# Single edits to a minibinder against a copper(I)-binding protein

The target was a copper(I)-binding protein from Alphaproteobacteria.

Target sequence: MTSRRAFTLALGAALCLAAPLGAQGTATETLEIAGGFARASPKVASAGAGFMTIRSLGPADRLIGFRSPICEGPELHTHVNENGMMRMREVEAIEIPANGEAVLEPGGLHLMFIDLASQLVEGETVEVTLQFEQAGEVTLAIPVKGPGAMQ

Starting binder sequence: ESAYEKAMKKAKEELAKEVKTKEDADKLFRAMSDFADEALKQDIKKLEEALKVALEILVKLQKNAELFREQVEDVWLEVMRLNEKIAELQ

Here is the predicted structure of the unmutated complex.
Amino acid sequence: MTSRRAFTLALGAALCLAAPLGAQGTATETLEIAGGFARASPKVASAGAGFMTIRSLGPADRLIGFRSPICEGPELHTHVNENGMMRMREVEAIEIPANGEAVLEPGGLHLMFIDLASQLVEGETVEVTLQFEQAGEVTLAIPVKGPGAMQ
Amino acid sequence: ESAYEKAMKKAKEELAKEVKTKEDADKLFRAMSDFADEALKQDIKKLEEALKVALEILVKLQKNAELFREQVEDVWLEVMRLNEKIAELQ
Repeated sequence: MTSRRAFTLALGAALCLAAPLGAQGTATETLEIAGGFARASPKVASAGAGFMTIRSLGPADRLIGFRSPICEGPELHTHVNENGMMRMREVEAIEIPANGEAVLEPGGLHLMFIDLASQLVEGETVEVTLQFEQAGEVTLAIPVKGPGAMQ
Repeated sequence: ESAYEKAMKKAKEELAKEVKTKEDADKLFRAMSDFADEALKQDIKKLEEALKVALEILVKLQKNAELFREQVEDVWLEVMRLNEKIAELQ
């Protein structure tokens, strides 16, 4: 009875949220990943960026890397301000607080697709396999949105 | 001459020069960063001009991407900043 009501409410909420602009979620026993997208890349660019929200359903974890068939050099990045100029810096891991979240967003922490194998084209999807220290690998597809998309 | 026009002129001047060393590439990036900063205060037409220049710089630096890897990433960040603003104004 309780699980059927919880499932019905979750399904109903998911159906209401199914209209967001292409965002898709993925969940494991310990993690919920939502709001994933990549930005379309210019034809000439050899790099691209990806974003998402990662929520722990309990234990703390660490995103320690990822892989994707779209690129040869997957890196985790952040933004820093150096003498008034914004620059990107690679980080070794992104912390997922216990019962909290990590937000990978434009202007903040993000996935960097270094050495793209092909252009990121708006309207297509990109496969990403996230590598968590505790949860292991999680594979999802994220939509490619416009080059200046914020969500 | 406005700050935008000065920054645009400087970025185009640096783009026209030969880029042989990391120091050359860093000067070109810094000129682009200054130009982008001024362009972010402007209308869509001026933002698109700055984007065009940033993409030309990207093409040039990617010809020697192994040597200029850091500067290519830095200019890519400027491309993202300009595209964000253009999307916001549209």

All structures and binding outcomes described here were predicted by a computational model rather than measured.

## V72L

The first mutant carried V72L, in helix 4 of the binder, and predicted affinity fell sharply relative to the starting design. V72 had only grazed the target's S46, yet with leucine there the binder could no longer be placed on the target with confidence. Leucine is longer and branches farther from the backbone, so it may have lacked room, although so light a contact did not establish the cause. The starting design remained the running best.

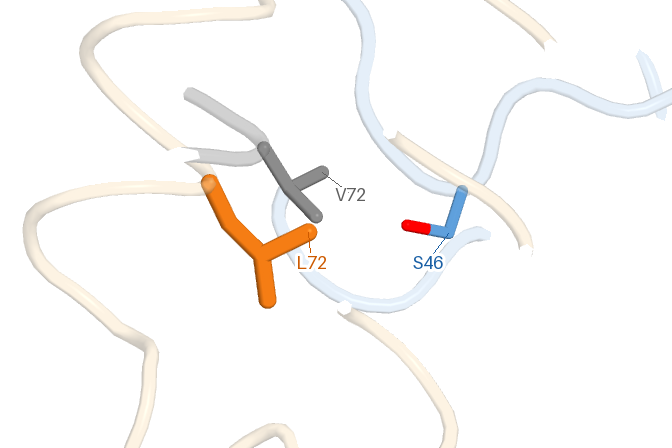
V72L beside the target's S46, with the old side chain in gray, the new one in orange and the target in blue. In every panel, a dashed line is a polar contact in that particular model; the text follows the consensus of the predictions, so the two can differ.

## N83H

With N83H, farther along helix 4, the modelled interface deteriorated. The binder's N83 had rested against P147 in a target loop, and the histidine mutant had no reliable docked position. A compact amide probably fitted against the rigid proline more easily than a bulkier imidazole ring could. Asparagine was retained.

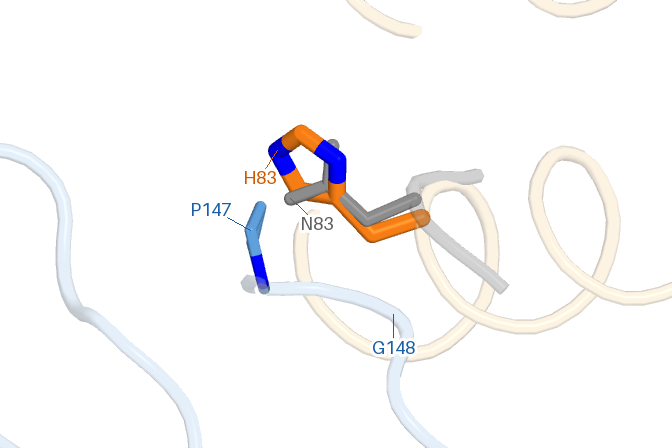
The binder edit N83H, shown with P147 and G148 of the target.

## A87N

A87N, near the end of helix 4, was computed to be strongly unfavorable. A87 had lain against the target's G148, and after the edit the arrangement of the complex became uncertain. Glycine has no side chain and lets a partner come close to the backbone. Alanine's methyl group suits such an approach, whereas the larger, polar asparagine may have crowded the loop. The edit was dropped.

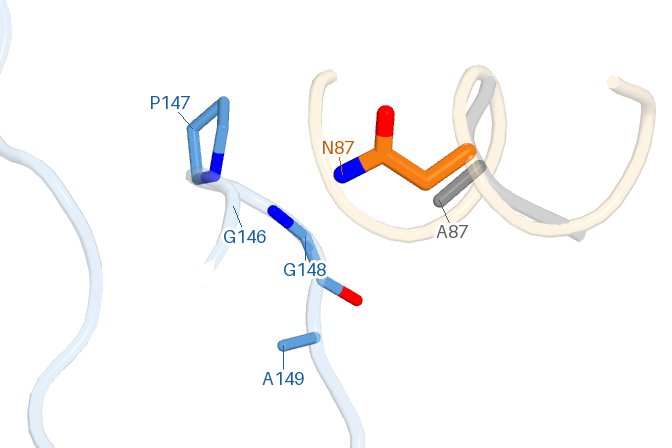
A87N, with the mutant laid onto the earlier design's pose, next to target residues G146, P147, G148 and A149.

## R69F

Predicted affinity fell steeply for the helix 4 mutant R69F. The binder's arginine had formed salt bridges with the target's E75 and D115, and without it the model found no convincing way to dock the binder. Phenylalanine offers carboxylates neither a positive charge nor conventional hydrogen bonds, so the likely problem was a nonpolar ring facing an acidic patch. R69 stayed.

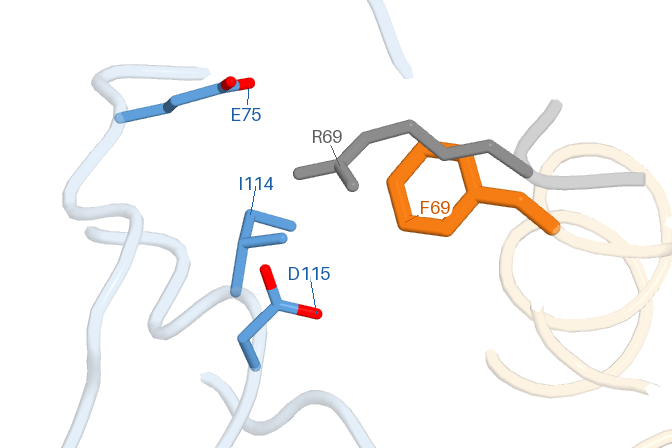
R69F and the target's E75, I114 and D115.

## Q62N

The edit Q62N, in helix 3, was expected to hurt binding. Q62 had hydrogen-bonded to the backbone of V44 and S46 in a target loop, while the mutant's placement was too doubtful to assign contacts. Asparagine carries the same amide on a chain one carbon shorter. Because hydrogen bonds depend closely on distance and angle, the result suggested that reach mattered here. The starting design was still the running best.

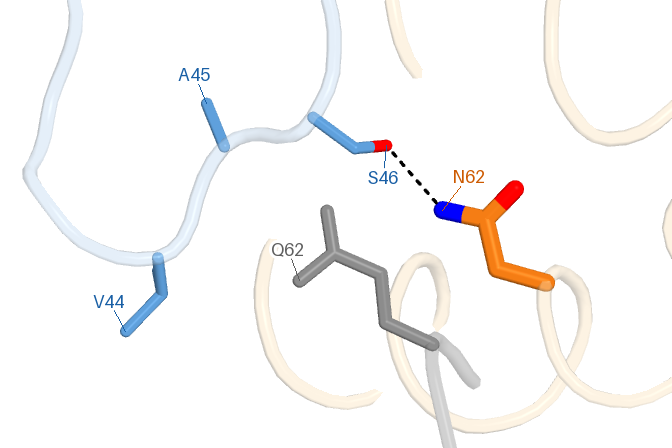
Q62N alongside target residues V44, A45 and S46.

## E78L

With E78L, in helix 4, the modelled interface improved. E78 had only brushed the target's M86, and L78 made no lasting contact with the target. Elsewhere, the binder's W76 lost its contact with the target's A45. These changes did not explain the gain. Leucine may have steadied the helix, or removing a charge near a methionine may have helped, but both ideas were conjecture. The E78L mutant became the running best.

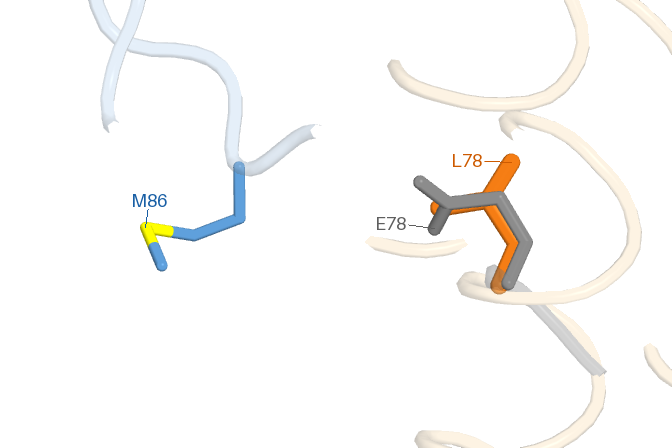
E78L shown with M86 of the target.

## W76T

W76T, also in helix 4, made predicted affinity rise sharply. In the running best, W76 had hydrogen-bonded to the backbone of the target's A47 and pressed against A47, G48, A49, M88 and M112. Threonine kept only a faint touch on A47.

The lost contacts alone could not account for the outcome. One possibility was that the large indole had propped the helix away from its best position, and that a small side chain let the remaining interface settle. A residue can touch a broad stretch of a target without being the best choice for its site. W76T was carried forward together with E78L.

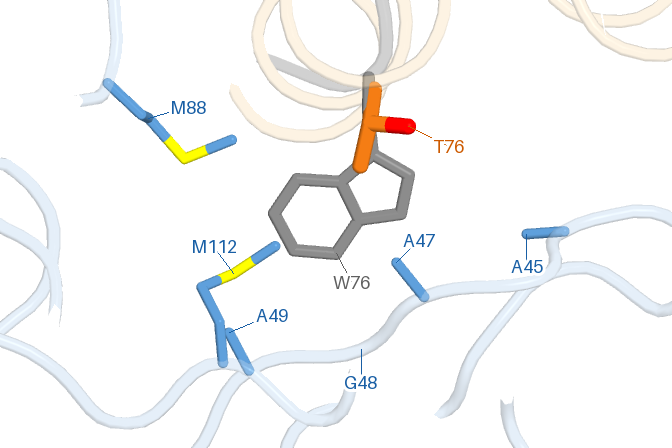
W76T among target residues A45, A47, G48, A49, M88 and M112.

## E84L

The modelled interface deteriorated badly with E84L, in helix 4. E84 had formed a salt bridge with the target's R39 and lain against both R39 and M150. The leucine mutant yielded no trustworthy complex. Leucine could in principle supply nonpolar contact with the methionine, but it cannot pair with arginine's guanidinium group, so leaving R39 without a polar partner was a plausible cause. Glutamate was kept.

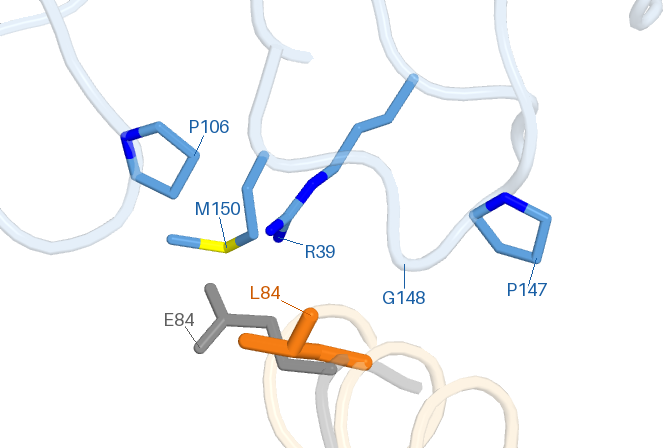
E84L with the target's R39 and M150, along with P106, P147 and G148.

## D74W

The helix 4 edit D74W was computed to be highly unfavorable. D74 had both touched the target's R87 and formed a salt bridge with it. Tryptophan still lay against R87, but the charge pairing was gone, and a new contact between the binder's M80 and the target's G48 did not make up the difference. Aromatic rings can stack well on arginine, but this site appeared to prefer a small, negatively charged partner. The running best kept D74.

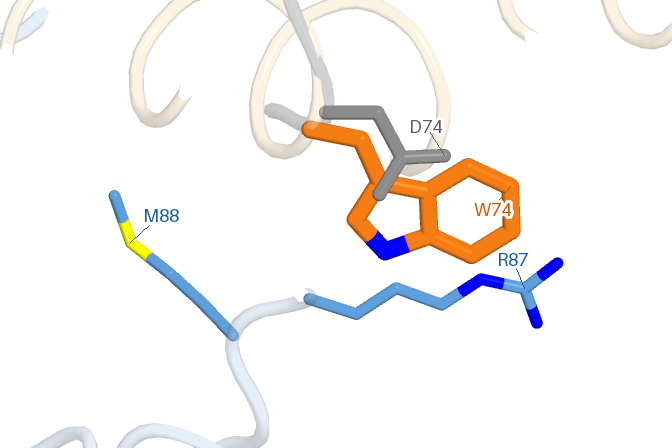
D74W next to R87 and M88 of the target.

## E84Q

For E84Q, predicted affinity held about level. Glutamine replaced the salt bridge to the target's R39 with a hydrogen bond and preserved the contact with M150. Read beside E84L, this suggested that binder position 84 needed a polar group able to reach R39, while a full negative charge was optional. With no clear gain, the edit was not carried forward.

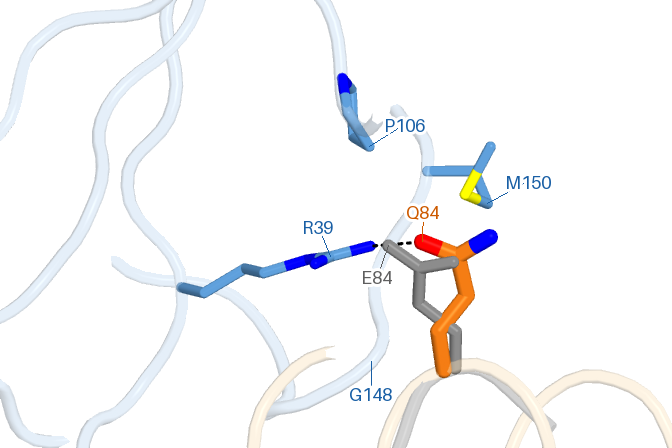
E84Q with target residues R39, P106, G148 and M150.

## V79L

Predicted affinity fell with V79L, in helix 4. V79 had made only glancing contact with the target's P42, and leucine, despite its length, found no consistent partner on the target. The contacts said little about why this mattered. The different side-chain shape might have disturbed the binder's own packing or its fit beside the loop. Valine stayed in place.

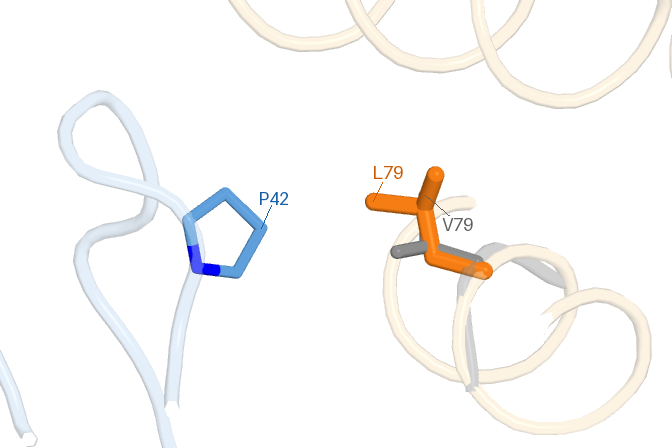
V79L shown with the target's P42.

## L58F

L58F, in helix 3, was expected to hurt binding severely. L58 had sat against the target's A45, and with phenylalanine the binder's position on the target became unreliable. Both side chains are hydrophobic, which pointed to size or shape as the difficulty. A rigid ring may have pushed against the same loop that the binder's Q62 held by its backbone. This mutant was set aside.

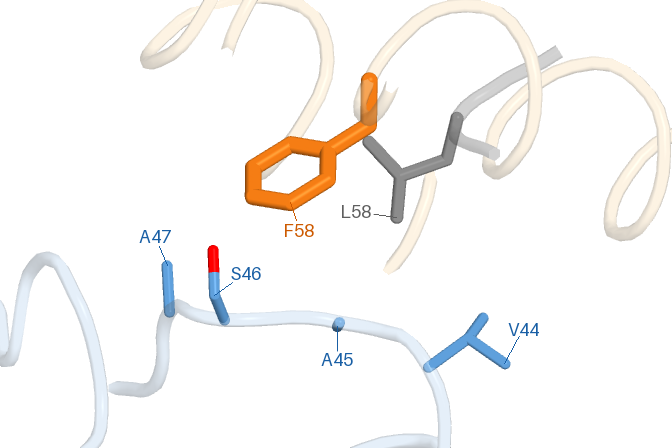
L58F beside the target's V44, A45, S46 and A47.

## E73L

The edit E73L, in helix 4, was computed to be favorable. The binder's E73 had placed its negative charge near that of the target's E75. Leucine removed this pairing and made contact with H77 and M88 on the target's strands. Relief of repulsion and new nonpolar packing could each have helped, and this mutant could not separate the two. E73L joined W76T and E78L in the running best.

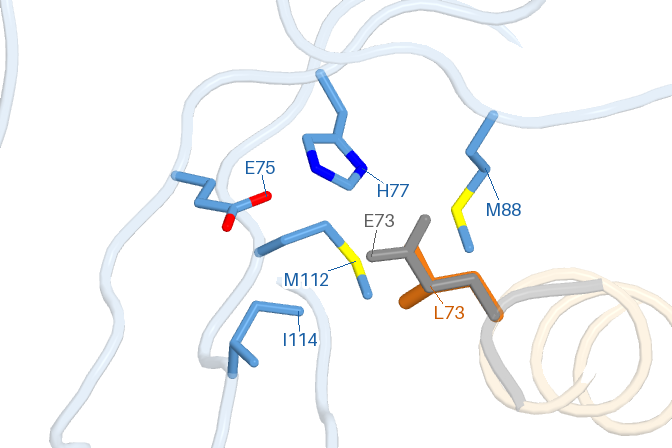
E73L among target residues E75, H77, M88, M112 and I114.

## F29V

With F29V, in helix 2, the modelled interface was about as good as before. Valine maintained the contact that phenylalanine had made with the target's M85. Nearby, the binder's S33 came against M85, while its R30 gained a hydrogen bond to the backbone of the target's N83 and was no longer close to the like-charged R87. These shifts brought no clear net benefit, but they suggested that an aromatic ring was dispensable here. The running best retained F29.

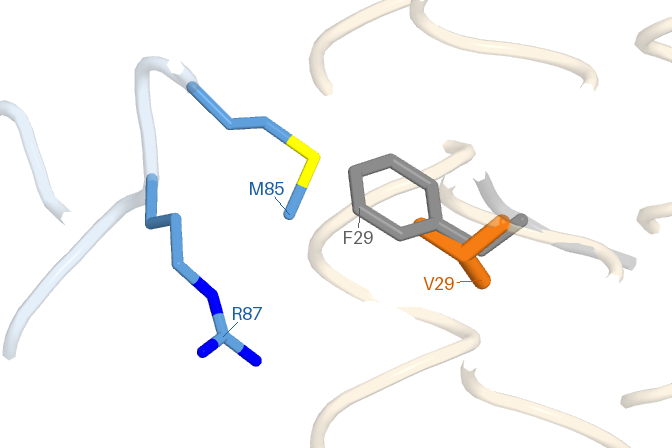
F29V with M85 and R87 of the target.

## L77E

L77E, in helix 4, was computed to be roughly neutral. Leucine had nestled against the target's H79, M86, R87 and M88. Glutamate stayed in contact with H79 and M88 and added a hydrogen bond to H79, but gave up M86 and R87. The new polar interaction may have offset the lost packing, since a histidine ring can take part in either kind of contact. Leucine was kept.

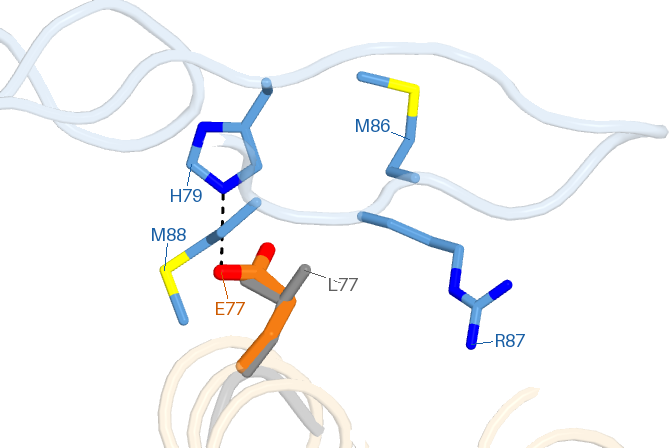
L77E and target residues H79, M86, R87 and M88.

## E48K

Predicted affinity scarcely moved with E48K, in helix 3. Neither the glutamate nor the lysine had a persistent contact with the target. The charge reversal was probably tolerated because this binder position lay away from the interface. The running best did not change.

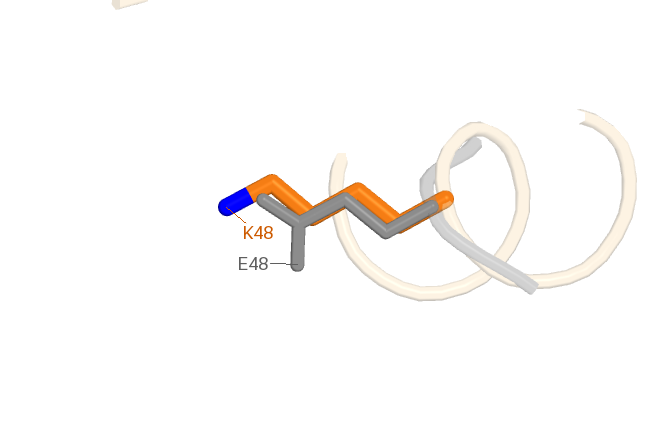
E48K on the binder, with no target residue near enough to be drawn.

## F29L

The edit F29L was expected neither to help nor to hurt appreciably. Leucine only skimmed the target's M85, where phenylalanine had rested more fully, but the binder's S33 gained contact with that methionine. The binder's R30 was no longer near the target's R87, and its L55 lost contact with the target's V44. These small changes may have balanced out. Together with F29V, the result suggested that position 29 accepted hydrophobic side chains of several sizes. The edit was not adopted.

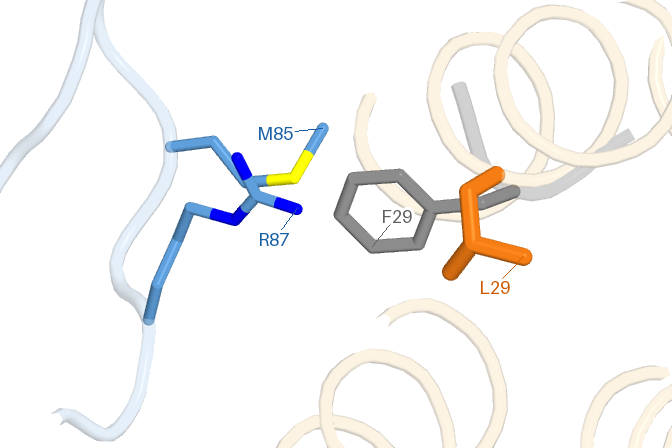
F29L alongside the target's M85 and R87.

## The final design

The best design overall combined E73L, W76T and E78L. Its modelled interface was much improved over that of the starting design and was predicted with confidence.

Final binder sequence: ESAYEKAMKKAKEELAKEVKTKEDADKLFRAMSDFADEALKQDIKKLEEALKVALEILVKLQKNAELFREQVLDVTLLVMRLNEKIAELQ

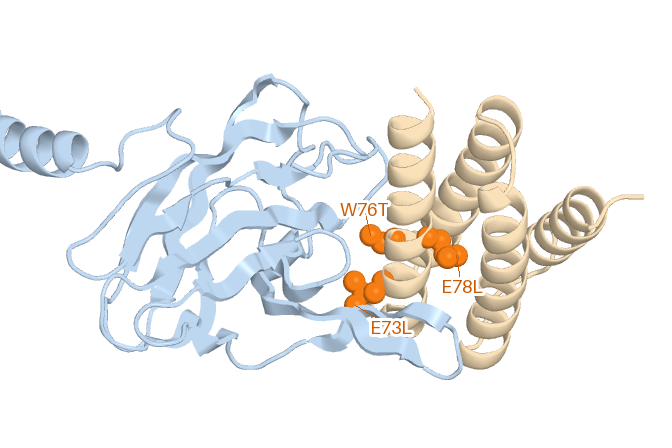
The whole final complex, with the target in pale blue, the binder in pale orange and the side chains that differ from the start as orange spheres.

## What this target wants from a binder

The predictions favored a helix 4 that matched the target's charged residues: arginine at binder position 69 for E75, aspartate at 74 for R87, and glutamate or glutamine at 84 for R39. A hydrophobic replacement at any of these positions was computed to be very costly. At position 73, by contrast, leucine against the target's H77 and M88 was preferred to an acid near E75. Position 77, facing the target's H79 and M88, accepted either leucine or glutamate.

On helix 3, the predictions favored leucine at 58 against the target's A45 and glutamine at 62 to reach the backbone of V44 and S46. The binder's L55 and V59 added nonpolar contact with that loop, and D26 in helix 2 paired with the target's R87, though none of these was varied. Position 29, beside the target's M85, tolerated phenylalanine, valine or leucine.

Added bulk was often unfavorable in the models. They preferred threonine to tryptophan at binder position 76, valine to leucine at 72 and 79, and the compact N83 and A87 against the target's P147 and G148. They also favored leucine at 78, for no reason evident in the contacts. The predictions thus argued against crowding the target's loops, shortening the side chain at 62, placing an acid beside the target's E75, and leaving its charged interface residues without polar partners.